Side-chain swaps in a minibinder against a Txe/YoeB family toxin

The target is a Txe/YoeB family addiction module toxin from Lactobacillales.

Target sequence: MIFENKQDVLQLAPTFVLKQHRSVTKKDVPELIKRGLKDEYDEILEILRRKPTAHVRSNEQLKNYKGLKKAHSMRINGKERVVFTIDKVNQIVWIWSAFGHYNDN

Starting binder sequence: DEEIQDIVQSVFSHASEEAQERQLELFQRAGQAAESGDKEDLREALEEIKAVAKEENIDEESLENALQFLAFDYRKDKNKDIANVFDDILDQ

Predicted starting complex, target first:
Amino acid sequence: MIFENKQDVLQLAPTFVLKQHRSVTKKDVPELIKRGLKDEYDEILEILRRKPTAHVRSNEQLKNYKGLKKAHSMRINGKERVVFTIDKVNQIVWIWSAFGHYNDN
Amino acid sequence: DEEIQDIVQSVFSHASEEAQERQLELFQRAGQAAESGDKEDLREALEEIKAVAKEENIDEESLENALQFLAFDYRKDKNKDIANVFDDILDQ
Repeated sequence: MIFENKQDVLQLAPTFVLKQHRSVTKKDVPELIKRGLKDEYDEILEILRRKPTAHVRSNEQLKNYKGLKKAHSMRINGKERVVFTIDKVNQIVWIWSAFGHYNDN
Repeated sequence: DEEIQDIVQSVFSHASEEAQERQLELFQRAGQAAESGDKEDLREALEEIKAVAKEENIDEESLENALQFLAFDYRKDKNKDIANVFDDILDQ
């Protein structure tokens, strides 16, 4: 695995549109704000707009996350992750979770 | 519904205008059926969404993401009956 420099990714032009599931905007992001993690989340959003495949923030493929076959995650910190999928054809990053790792019930 | 319009415009922008209008109607029907618990109508709408997408050569993974966006709340809220209908269609 080749790790990438986060600052080099952030210099790229944004080419992807982000679509956050309503549970992320209504539940997860408010919780991140309460815990002082909004800046880390916002940085991940800017990475995702530019290069969602970048090997930064422990980007890894997840196996069958809540029915999602090709989900990936980036770490916000040691506990919380942003879970997303990538549609390269339409240049969309779908964001499914940002708080409550493995909290699907 | 702005979310459904946004999904259709984002995923089916390269389809014909007729197919985009049809998909918008079908996605709205699927959303309403899921909310009301009408499993039969949900299945019918989802099957037609797949048929129209196949006819228009829409990427299968793109379609899956769009349908998963509708399905995801039912998995989180443990509405297994509705989630199972989505899973049946998505696993085909």

All structures and binding effects described here come from computational prediction, not from measurements at the bench.

The first mutant is F69→P. F69, in the binder's fourth helix, lies against target K19, Q20, H21, W94 and W96 and makes a backbone hydrogen bond to H21. One would expect this variant to bind more weakly than the starting design. Proline keeps only the two tryptophan contacts. It is small and strains helices, which probably explains the loss, and the starting design remains the running best.

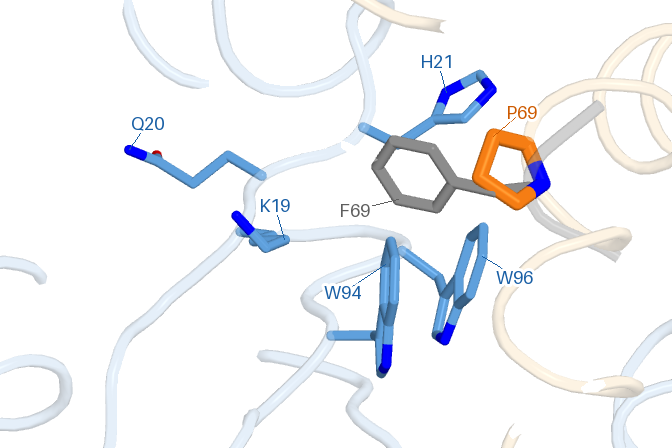
F69→P beside target K19, Q20, H21, W94 and W96, with the old side chain gray, the new one orange and target residues blue. Throughout, dashed lines are the polar contacts of just the one model drawn; the text follows the consensus of the predictions, so the two can differ.

F69→Y adds a hydroxyl to that same ring between target H21 and the tryptophans. With this swap, the binder is expected to bind more tightly. Tyrosine gives up K19 and Q20 but keeps H21, W94 and W96, and adds a hydrogen bond to the backbone of target R22. An aromatic ring with a polar tip seems to suit the site, and this becomes the running best.

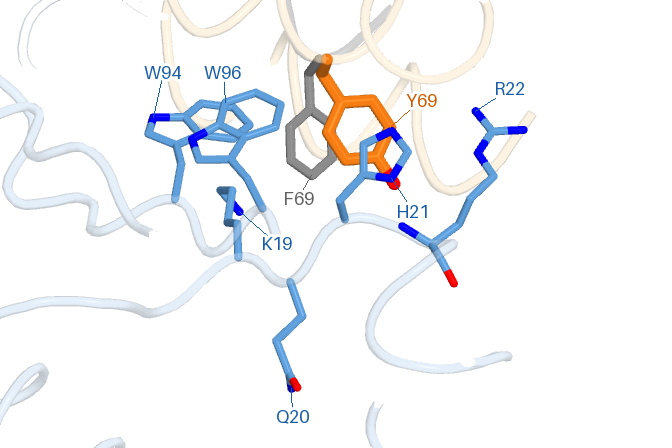
F69→Y with target K19, Q20, H21, R22, W94 and W96.

N65→Q + F72→M alters two more residues of the fourth helix. N65 hydrogen-bonds to target T85 and touches W94, while F72 rests on target H21, Y65, K66, L68 and W96. The pair is predicted to make the binder more potent at binding the target. The longer glutamine keeps both contacts and also bonds to the backbone of target I86, and methionine retains all the ring's partners except Y65. Extra reach, a more adaptable side chain or both could be responsible. Both swaps join Y69 in the running best.

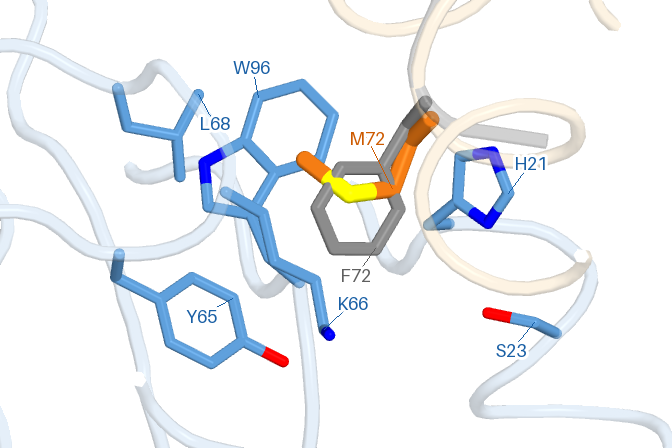
F72→M with target H21, S23, Y65, K66, L68 and W96.

In E61→L + S62→E, the outgoing glutamate forms a salt bridge with target K70, and the serine hydrogen-bonds to target D87 and N90. There is reason to expect that this makes binding much weaker. The new leucine only grazes D87, the new glutamate hardly reaches N90, and the binder's first helix loses contacts with target K19 and W94. The broken bonds and an acid placed near D87 are both plausible causes, and the pair is dropped.

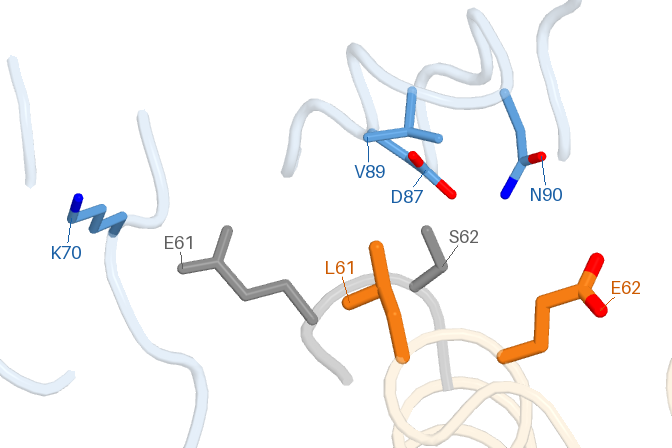
E61→L + S62→E with target K70, D87, V89 and N90.

Next comes Q68→N + K76→E. Binder Q68 bonds to the backbone of target G67 and lies on L68 and W96, while binder K76 bonds to target S23 and the W96 backbone and touches K66. One would expect this mutant to bind about as tightly as the running best. Asparagine keeps the packing without the hydrogen bond, and glutamate trades the lysine's bonds for a salt bridge with target K66. Either the lost bonds matter little or the changes offset each other. Neither swap is kept.

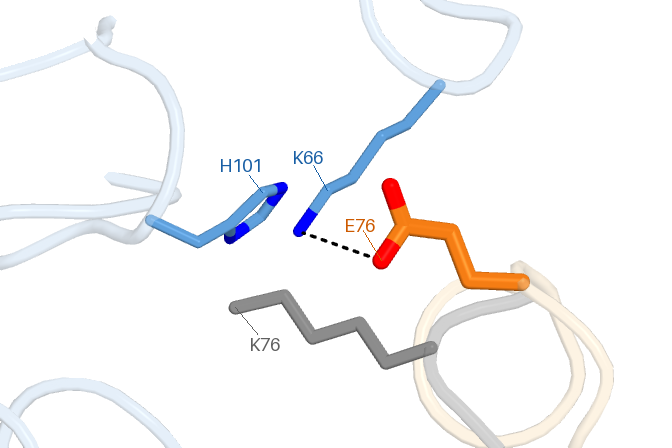
K76→E with target K66 and H101, the old binder overlaid on the new pose.

I7→V trims a carbon from a first-helix residue that leans on target W94. With it, the binder is expected to bind about as tightly as before. Valine still reaches the tryptophan, so the extra carbon appears dispensable. The running best keeps isoleucine.

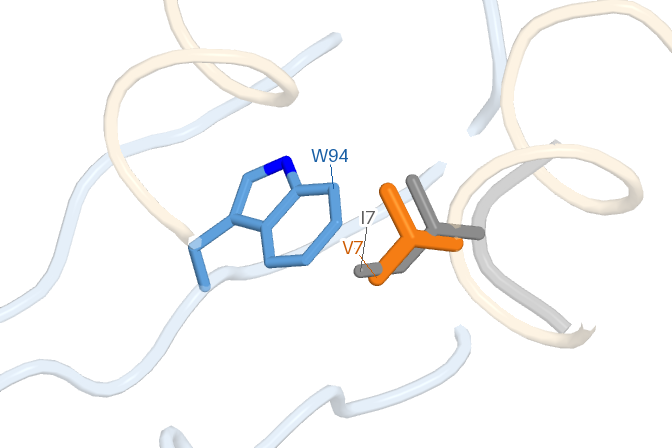
I7→V beside target W94.

E64→W + D73→W replaces two acids in the fourth helix, salt-bridged to target K69 and R22 respectively. The prediction is a far less potent binder. The ring at 64 spreads over target G67, L68 and K69, and the ring at 73 over H21, R22 and S23. Both salt bridges go, as does the one from binder E61 to target K70. Added surface apparently cannot replace charge pairing on this basic face, though the blame cannot be divided between the swaps. Both are discarded.

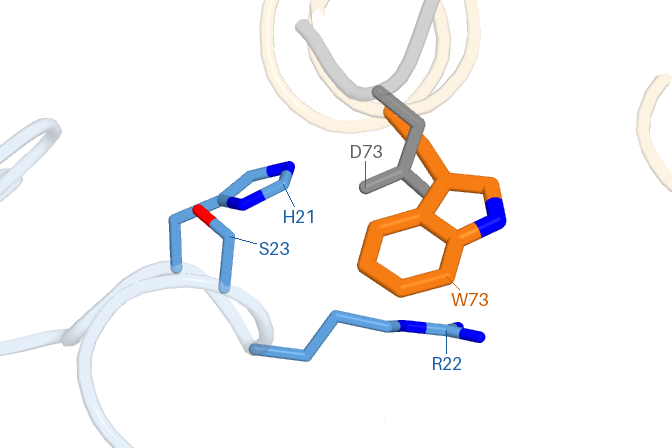
D73→W with target H21, R22 and S23.

M72→L changes the methionine nestled among target H21, K66, L68 and W96. There is reason to expect weaker binding. Leucine misses L68, and neighboring binder D73 no longer packs against target R22. Since phenylalanine and methionine both reach L68 in the running bests that carry them, the shorter, branched leucine may simply fill the site less well. Methionine stays.

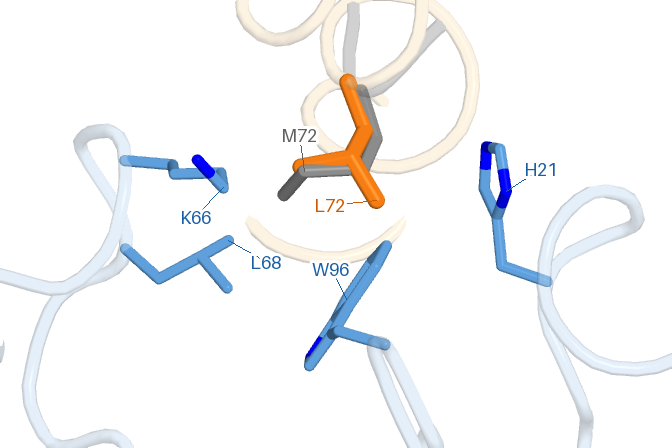
M72→L with target H21, K66, L68 and W96.

D73→Y changes only the aspartate that lies against target R22 and pairs with its charge. One would expect this variant to bind much more weakly than the running best. Tyrosine touches H21 and R22 but cannot form the salt bridge. Both mutants with a ring here fare badly, which suggests that the site wants a negative charge, a compact side chain or both. Aspartate is retained.

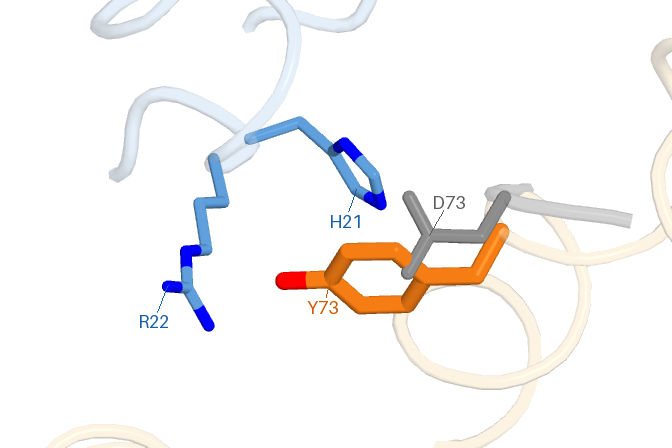
D73→Y with target H21 and R22.

V11→F enlarges a first-helix residue that only brushes target N90, I92 and W94. With this swap, the binder is expected to bind less tightly. The ring reaches W94 and W96, but the binder shifts, and its D6, I7 and D59 lose their contacts with target K19, W94 and V89 respectively. There seems to be no room for a ring in the original seating, so valine stays.

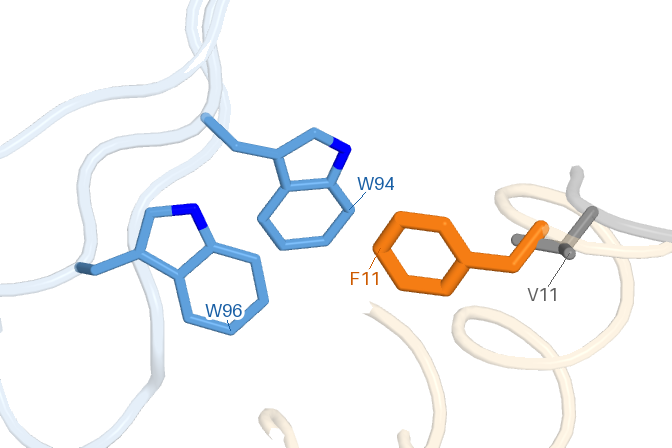
V11→F with target W94 and W96, the old binder overlaid on the new pose.

S62→D replaces just the serine that hydrogen-bonds to target D87 and N90. This is predicted to render the binder far less potent. Aspartate finds no stable partner, and binder D6, I7 and S10 again let go of target K19 and W94. Both acids tried here come with the same damage, consistent with repulsion from D87 and loss of the hydroxyl's bonds. The swap is rejected.

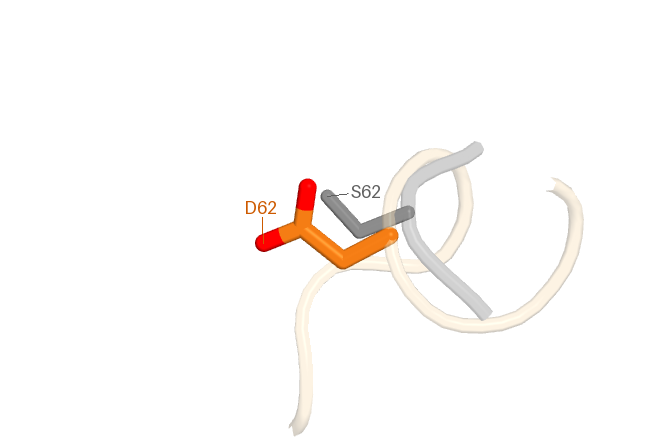
S62→D, with the old binder overlaid on the new pose and no target residue near enough to draw.

R75→A + L90→F spans two helices. R75, in the fourth, lies along target K66 and bonds to its backbone, while L90, in the fifth, scarcely meets target K69. There is reason to expect that the pair weakens binding. Neither new residue holds a contact, and binder E64, Q68 and M72 lose links to target K69, G67 and L68 respectively. The arginine may brace this edge of the interface, but the phenylalanine could equally be disturbing it. Neither is carried forward.

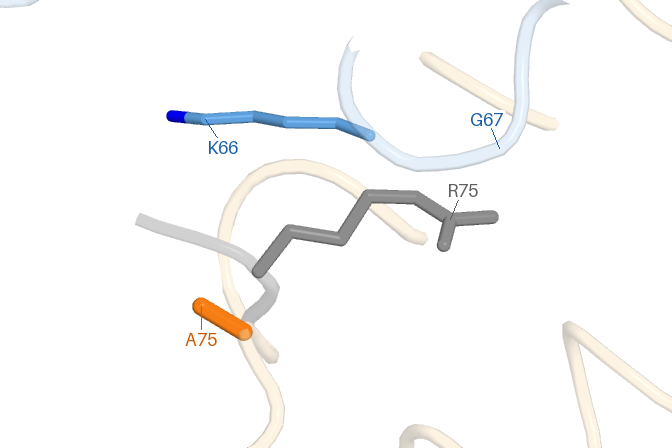
R75→A with target K66 and G67.

A66→K puts a long, charged side chain in place of a fourth-helix alanine that just skims target W94. One would expect this mutant to bind far more weakly than the running best. The new lysine sits close to target K19, and the first helix loses contacts with K19 and W94. Repulsion between the lysines, perhaps with crowding, is the likely cause, and alanine stays.

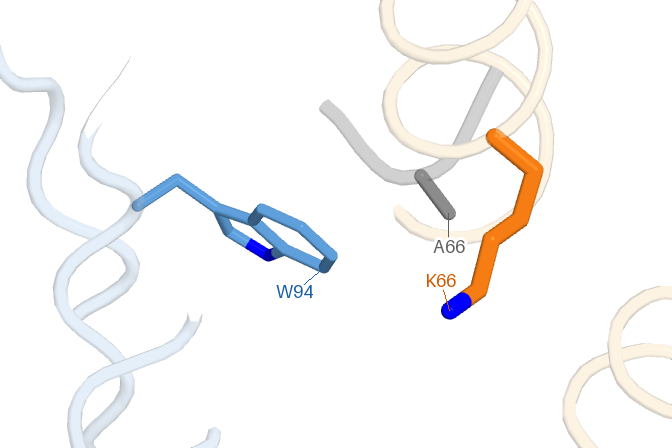
A66→K beside target W94.

K76→S shortens the binder lysine that reaches target S23, K66 and the W96 backbone. With serine, the binder is expected to bind about as tightly. The new residue makes no lasting contact, so the lysine's bonds probably contribute little, as is common where water competes for polar groups. The running best is unchanged.

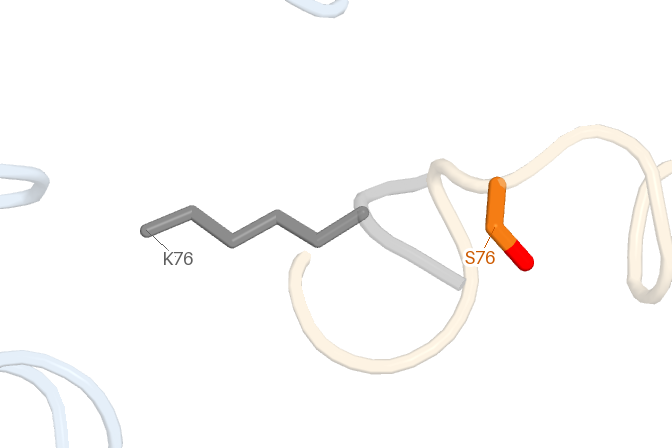
K76→S, with the old binder overlaid on the new pose and no target residue near enough to draw.

I7→V + Q68→A shrinks both the isoleucine on target W94 and the glutamine that meets target G67, L68 and W96. The binder is predicted to be neither clearly more nor less potent. Valine still touches W94, and alanine keeps only W96. Because I7→V alone makes little difference, most of the glutamine side chain looks expendable too. The pair is not adopted.

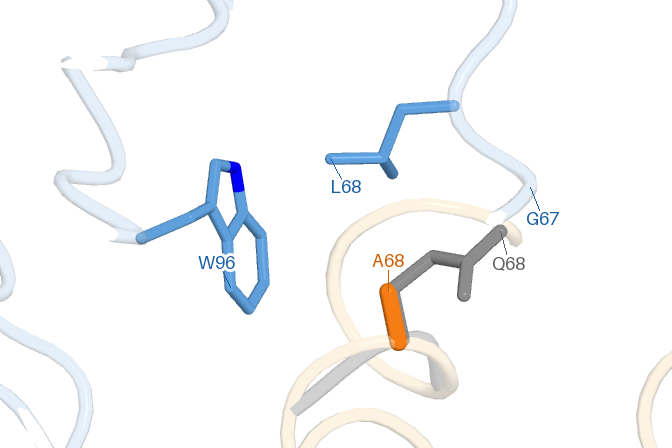
Q68→A with target G67, L68 and W96.

K76→R keeps the positive charge on the binder residue contacting target S23, K66 and W96. There is reason to expect binding of about the same strength. Arginine preserves those contacts and adds a salt bridge to target D28 without evident benefit, which fits a position that also tolerates serine and, in a double mutant, glutamate. Lysine stays.

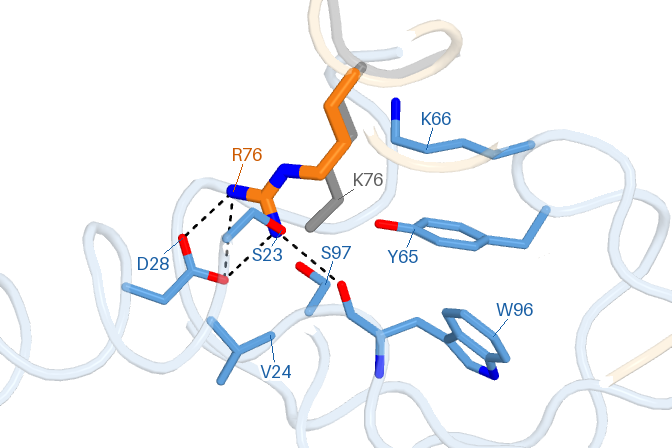
K76→R with target S23, V24, D28, Y65, K66, W96 and S97.

The best design overall carries N65→Q + F69→Y + F72→M. It is predicted to bind far better than the starting design, with a confidently modelled interface.

Final binder sequence: DEEIQDIVQSVFSHASEEAQERQLELFQRAGQAAESGDKEDLREALEEIKAVAKEENIDEESLEQALQYLAMDYRKDKNKDIANVFDDILDQ

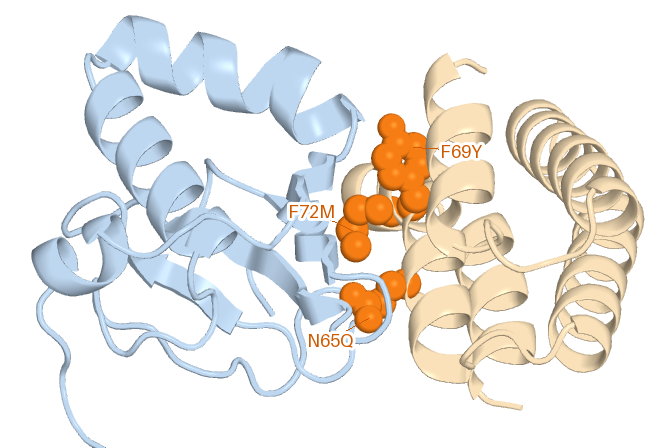
The final complex, with the target pale blue, the binder pale orange and the side chains that differ from the start as orange spheres.

The predictions favor a binder whose fourth helix covers target H21, L68, W94 and W96. They prefer tyrosine at binder position 69 to phenylalanine or proline, and methionine at 72 to leucine. Glutamine at 65, bonding to target T85 and I86, belongs to the best combination, although its benefit is not separated from the methionine's.

Around that center, the models favor aspartate at binder position 73 facing target R22, and a small, neutral serine at 62 facing target D87 and N90. The binder's glutamates at 61 and 64 and arginine at 75, which meet target K70, K69 and K66 respectively, are prudent to keep, though they are changed only in pairs. The first helix should stay seated on target K19 and W94, with isoleucine or valine at binder position 7. Binder positions 68 and 76 appear forgiving. The substitutions to avoid in the binder are acids at 62, lysine at 66, proline at 69 and aromatic rings at 11 or 73.